The target is a bacterial PIN-like protein of the DUF5615 family. The site spans several helices, a strand and the adjoining loops, and mixes hydrophobic side chains with charged ones.

Target sequence: MKLLFDQNISPRLVRRLADIYADSIHIREIGLRDADDSVIWDYAKLHDFTIVSKDSDFQQRSLLYGSPPKFIWLRVGN

The starting binder is an antibody Fv: VH: QVQLVESGGGVVQPGRSLRLSCAASGFTFEDKNMHWVRQAPGKGLEWVAIIRNFAGIEYYADSVKGRFTISRDNSKNTLHLQMNSLRAEDTAIYYCARLGVKTSGPHVYYFLDVWGQGTTVTVSS VL: QSVLTQPPSVSEAPRQRVTISCSGSSSNIRNSGINWYQQFPGKAPKLLIYYNNKRPSGVSDRFSGSKSGTSASLAISGLQSEDEAYYYCAATKFPSLIPVFGGGTKLTVL

All contacts and effects on binding come from computed structures, and none has been checked by experiment. Numbering is sequential along each chain. Antibody residues are marked VH or VL, and unmarked residues belong to the target.

The first candidate combines VH N33Q and VH P106G. VH Asn33 hydrogen-bonds to the Glu29 backbone, and VH Pro106 rests against Asp42. The pair is predicted to weaken binding, and no reliable complex emerges. A longer amide may misplace the hydrogen bond, or glycine may loosen CDR-H3.

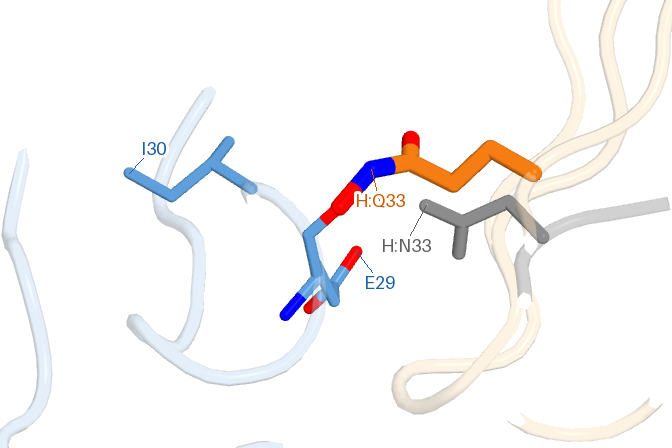
VH N33Q beside Glu29 and Ile30, with the old side chain gray, the new one orange and target residues blue. These views use one predicted model apiece and draw its polar contacts as dashes; the description keeps to bonds found in a majority of the models.

Again from the starting design come VH G56A, VH Y110K and VL F94W. The VH Gly56 backbone bonds to Arg15, VH Tyr110 touches Ile30 and bonds to Tyr43, and VL Phe94 sits among Tyr43, His47 and Phe49. Weaker binding is predicted. The antibody's placement is uncertain, but a lysine charge beside hydrophobic Ile30 is one plausible cost.

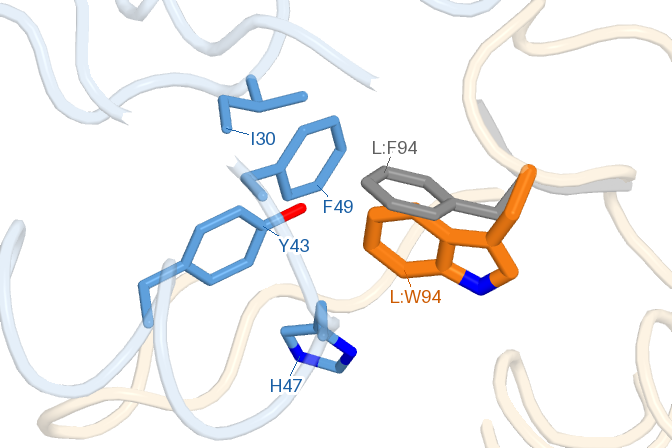
VL F94W with Ile30, Tyr43, His47 and Phe49.

VH R52W, N53W and A55Y all fall in CDR-H2. VH Arg52 forms a salt bridge with Glu29, bonds to the Ser24 backbone and touches Ile25. VH Asn53 bonds to the Arg28 backbone, while VH Ala55 meets Val14 and Arg15. These replacements are predicted to weaken binding. No convincing pose results, perhaps because three large rings crowd a loop lying close against the target.

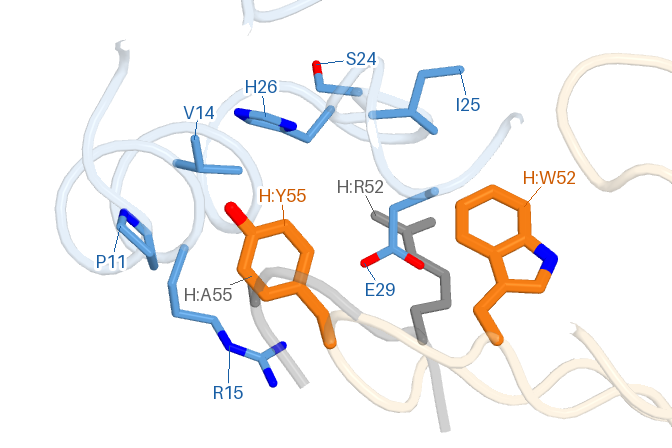
VH A55Y and R52W near Val14, Arg15, Ser24 and Glu29.

VH G56D and VL F94Y revisit the glycine at Arg15 and the phenylalanine in the target's aromatic cluster. Predicted binding falls, so the starting design remains the best design so far. Aspartate could in principle pair with Arg15, but there is no dependable structure to show this or explain the loss.

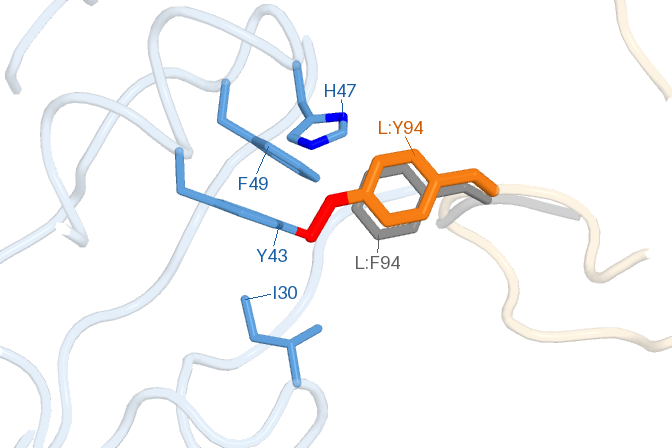
VL F94Y among Ile30, Tyr43, His47 and Phe49.

Another candidate carries VH N33Q, VH Y110F and VL L97T, altering the hydrogen-bond partners of Glu29 and Tyr43 and a leucine that lies on Ile25. Binding is predicted to stay about the same, and the replacements are not kept. VH Gln33 only grazes Glu29, VL Thr97 finds no stable partner, and VH Phe110 stays on Ile30. New packing by VH Val108 and VL Pro95 may offset the lost hydrogen bonds.

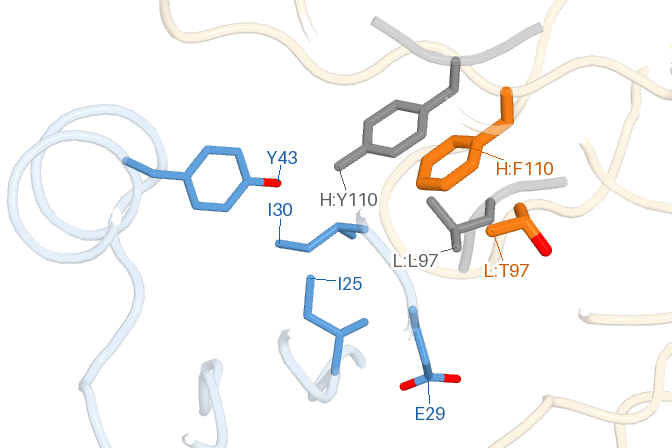
VH Y110F and VL L97T with Ile25, Ile30 and Tyr43.

VH R52H and G56F change the arginine paired with Glu29 and the glycine bonded to Arg15. Together they are predicted to strengthen binding, and this becomes the best design so far. VH His52 touches and hydrogen-bonds to Glu29, VH Phe56 keeps only the backbone bond to Arg15, and VH Tyr110 moves its hydrogen bond from Tyr43 to the Ile30 backbone. With a salt bridge gone and no packing from the new phenyl ring, the contacts do not readily explain the gain.

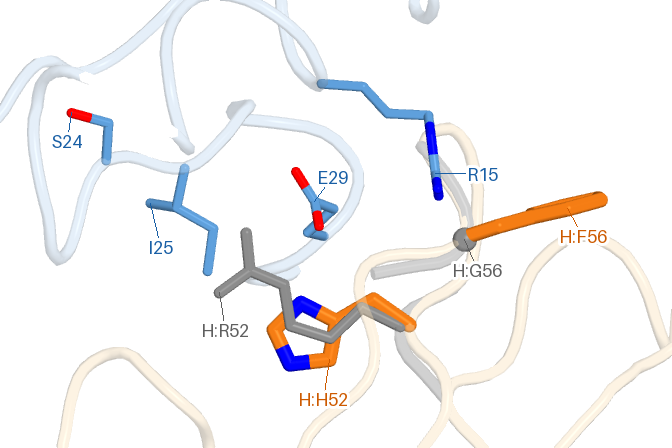
VH R52H and G56F near Arg15, Ser24, Ile25 and Glu29.

On that background, VH A55S and VL F94D replace an alanine touching Pro11 and Val14 and a phenylalanine now resting on His47 alone. Predicted binding is essentially unchanged, and neither is carried forward. VH Ser55 leaves Pro11 but bonds to Glu29, VL Asp94 bonds to His47, and VH His52 loses its bond to Glu29. It looks like an even trade.

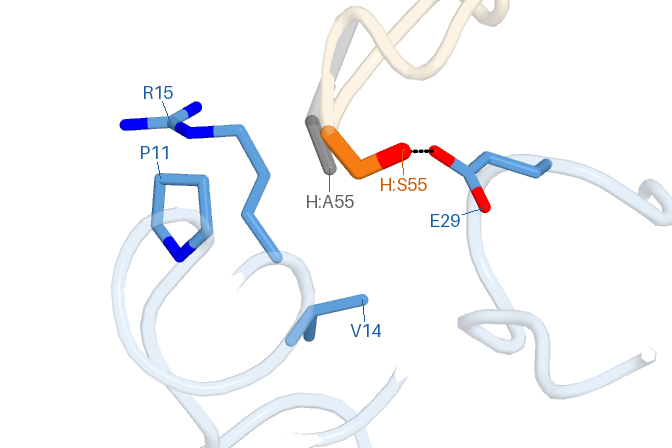
VH A55S with Pro11, Val14, Arg15 and Glu29.

Next are VH V101Y, VH P106Y and VL F94L. The valine skims Ile30 and Gly31, the proline touches Asp42, and the phenylalanine meets His47. This candidate is predicted to strengthen binding, and all three replacements are kept. VH Tyr101 lies against Gly31, and VH Tyr106 stretches along the helix over Val39, Asp42 and Leu46, while VL Leu94 just brushes His47. Wider coverage by CDR-H3 is the likely benefit, though no single replacement can be credited.

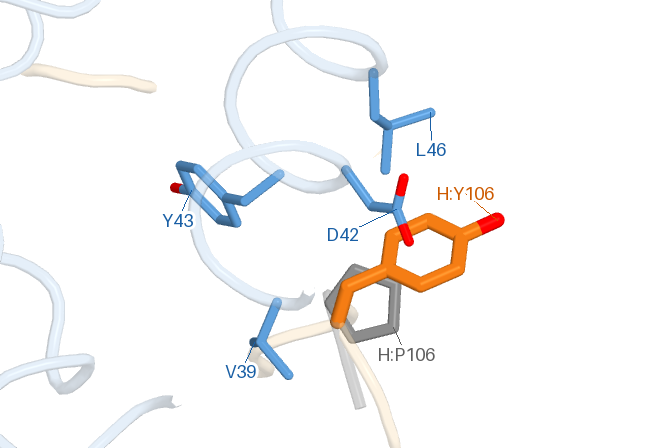
VH P106Y beside Val39, Asp42, Tyr43 and Leu46.

VH Y110Q and VL L97H replace the tyrosine that covers Ile30 and bonds to its backbone, and a leucine in light contact with Ile25 and Glu29. The prediction is weaker binding. VL His97 reaches Ile25, Ile30 and the Glu29 backbone, but VH Gln110 hardly meets Ile30. Losing that hydrophobic cover may outweigh what the histidine adds.

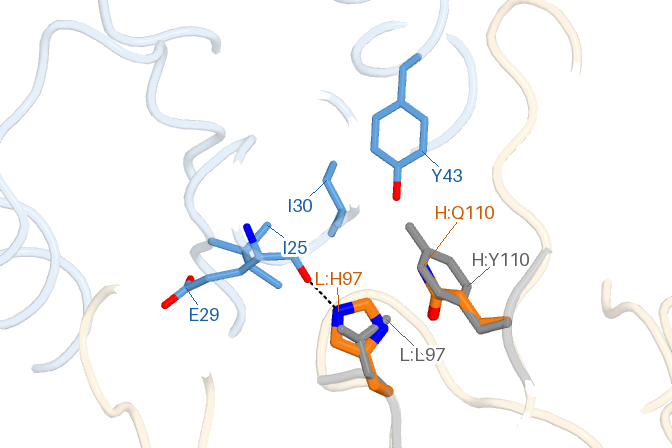
VL L97H and VH Y110Q with Ile25, Glu29 and Ile30.

VH H52R and Y110L change a histidine now lying on Ile25 and Glu29, along with the same tyrosine over Ile30. Modeled binding strengthens, making this the best design so far. VH Arg52 recovers its Glu29 salt bridge and Ser24 backbone bond, and VH Leu110 still covers Ile30, joined by VH Tyr101 and VH Val108. These gains plausibly outweigh several lost polar contacts, including the salt bridge from VH Asp31 to Arg33. Since both swaps at VH position 52 accompany improvements, each with another replacement, arginine and histidine cannot be cleanly ranked.

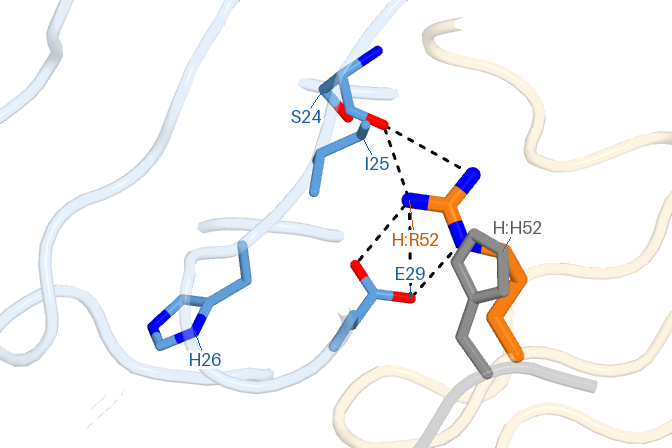
VH H52R near Ser24, Ile25, His26 and Glu29.

From there, a candidate takes VH Y59F, VL P95H and VL L97A. The tyrosine bonds to the Ala22 backbone, the proline nestles against Lys2, Asp23, Ser24, Ile25 and Phe49, and the leucine touches Ile25. This is predicted to weaken binding greatly, and the complex cannot be placed reliably. Removing a hydroxyl, a snug proline and a leucine's reach probably undermines the grip along the target's strand.

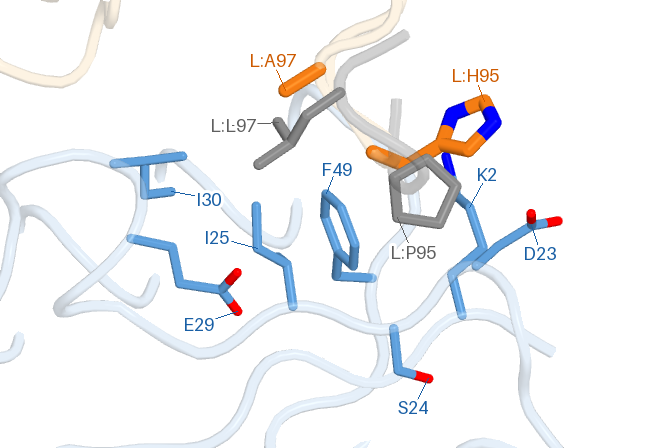
VL P95H and L97A with Lys2, Asp23, Ser24, Ile25 and Phe49.

VH Y106P and VL L97F exchange the tyrosine on Val39, Asp42 and Leu46 and the leucine on Ile25. Binding is expected to weaken. VL Phe97 adds Glu29 and Ile30, but VH Pro106 trades Val39 for Tyr43, and VH Ala55 comes away from Pro11 and Val14. Extra contact in one place may come at the expense of fit elsewhere.

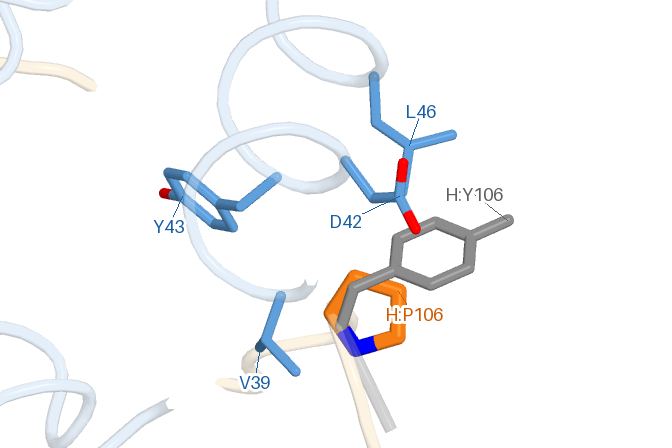
VH Y106P beside Val39, Asp42, Tyr43 and Leu46.

VH F54Y comes with VH Y101V and VL L94F. VH Phe54 sits among Ser10, Pro11, Val14, His26 and Arg28, VH Tyr101 covers Ile30 and Gly31, and VL Leu94 touches His47 and Phe49. The set is predicted to weaken binding. VH Tyr54 adds a bond to the Ile9 backbone and VL Phe94 spreads more widely, yet VH Val101 loses Gly31, VH Tyr106 loses Val39 and VH Leu110 loses Ile30. Poorer seating of CDR-H3 seems a reasonable explanation.

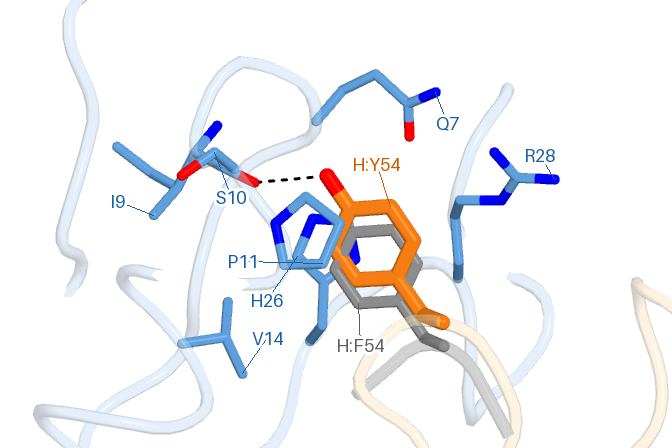
VH F54Y among Ile9, Pro11, Val14, His26 and Arg28.

VH A55G and T103Y alter the alanine against Pro11 and Val14 and a threonine at the fringe of Ile30, Gly31 and Leu32. Predicted binding drops sharply. VH Gly55 retains only the backbone bond to Arg15, and VH Tyr103 scarcely reaches Gly31. The missing methyl and a floppier loop could be responsible, although the bulky tyrosine may also contribute.

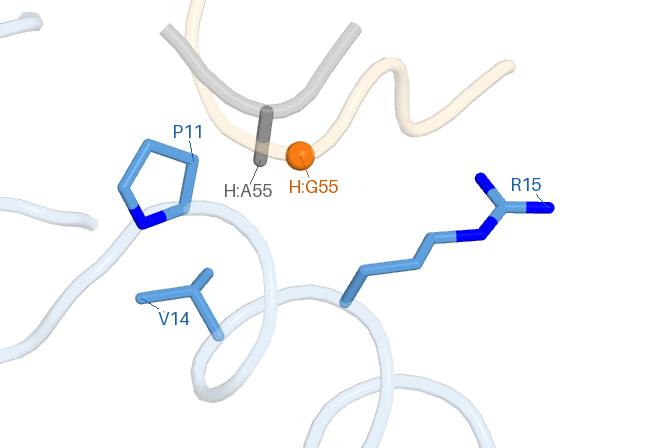
VH A55G with Pro11, Val14 and Arg15.

VH D31Q and F54R both border Arg28, which pairs with the aspartate and lines the phenylalanine's pocket. They are predicted to weaken binding by a large margin. VH Gln31 makes no lasting contact, and VH Arg54 keeps only its packing with Pro11 while bringing positive charge near Arg28. Repulsion probably compounds the loss of the salt bridge and the ring.

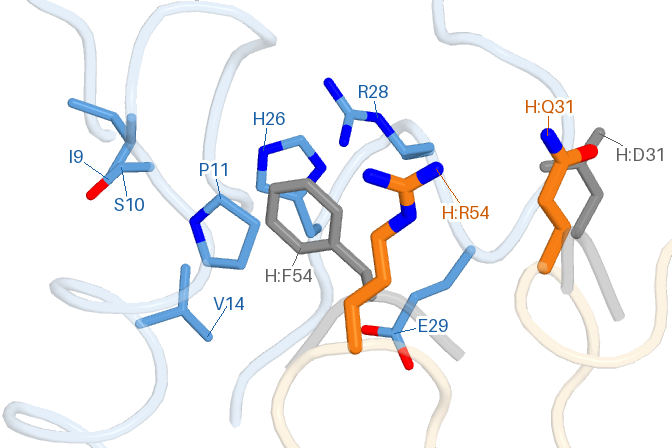
VH F54R and D31Q near Pro11, Val14, His26 and Arg28.

With VH F54E and Y106M, the same pocket phenylalanine changes alongside the tyrosine spanning Val39, Asp42 and Leu46. The computed result is weaker binding. VH Glu54 touches Val14, His26 and Glu29 without forming a salt bridge to Arg28, and VH Met106 reaches only Asp42. Both surfaces seem better served by a broad ring.

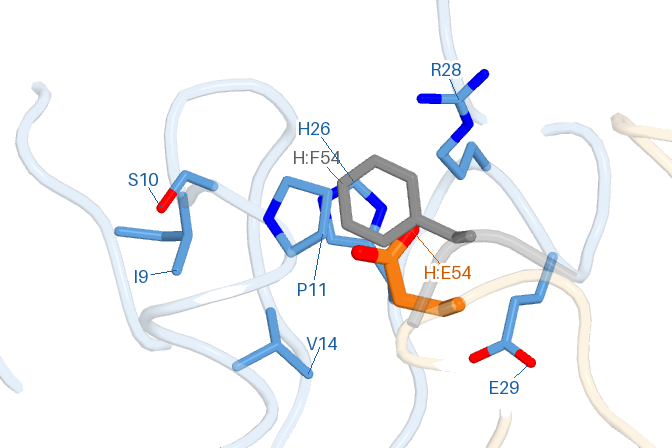
VH F54E with Val14, His26, Arg28 and Glu29.

VH N33D and R52L replace the residues that hold Glu29 by its backbone and its carboxylate, respectively. Much weaker binding is predicted, with no trustworthy pose. Adding a negative charge while removing a positive one likely makes this part of the antibody inhospitable to the glutamate.

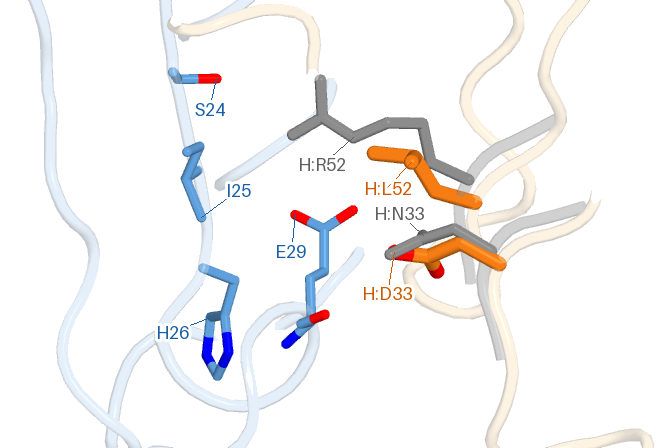
VH R52L and N33D laid onto the earlier design's pose, with Ser24, Ile25, His26 and Glu29.

VH I57T and VL L97P change an isoleucine that brushes Val14, Ala18 and Ser24, and the leucine on Ile25. The pair is predicted to weaken binding substantially. VH Thr57 has no consistent partner, and VL Pro97 nearly loses Ile25. Such small contact changes hardly account for so large an effect, though proline might distort CDR-L3.

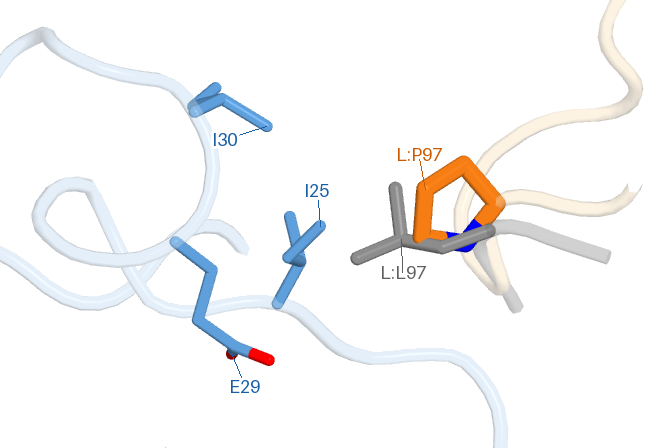
VL L97P beside Ile25, Glu29 and Ile30.

The best design overall is therefore the one reached with VH H52R and Y110L. It differs from the start by VH G56F, V101Y, P106Y and Y110L and by VL F94L. It is predicted to bind far more strongly than the starting design, with moderate confidence in the modeled interface.

Its sequence is: VH: QVQLVESGGGVVQPGRSLRLSCAASGFTFEDKNMHWVRQAPGKGLEWVAIIRNFAFIEYYADSVKGRFTISRDNSKNTLHLQMNSLRAEDTAIYYCARLGYKTSGYHVYLFLDVWGQGTTVTVSS VL: QSVLTQPPSVSEAPRQRVTISCSGSSSNIRNSGINWYQQFPGKAPKLLIYYNNKRPSGVSDRFSGSKSGTSASLAISGLQSEDEAYYYCAATKLPSLIPVFGGGTKLTVL

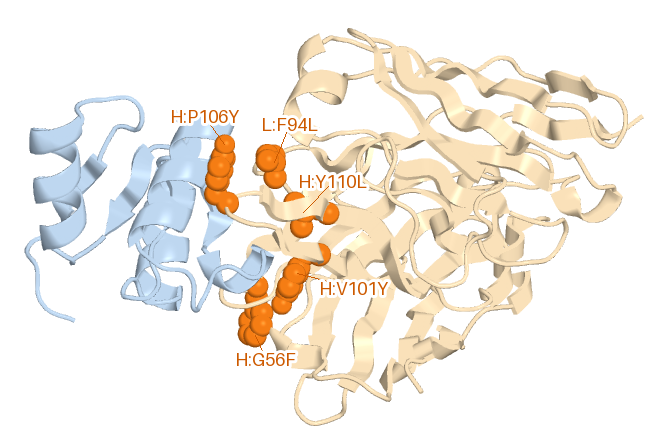
The whole final complex, with the target pale blue, the binder pale orange and side chains that differ from the start as orange spheres.

The predictions favor a binder that matches the target's adjacent charges, with VH Asp31 facing Arg28, and VH Asn33 and VH Arg52 engaging Glu29. Histidine is also workable at VH position 52. Nearby, they favor phenylalanine at VH 54 in the pocket bounded by Pro11, Val14, His26 and Arg28, and a small side chain such as alanine at VH 55. CDR-H3 does best with broad tyrosines at VH 101 and 106, over Gly31 and the helix from Val39 to Leu46, and hydrophobic residues at VH 108 and 110 around Ile30. Along the strand, VH Tyr59 supplies a hydrogen bond while VL Pro95 and VL Leu97 cover Ile25, and leucine suffices at VL 94 beside His47 and Phe49.

Because the replacements come in groups, the cautions are inferences too. The predictions argue against charge at VH 54, strongly polar side chains at VH 110, an acid facing Glu29, several large rings crowded into VH 52, 53 and 55, glycine at VH 55 or 106, and proline at VL 97.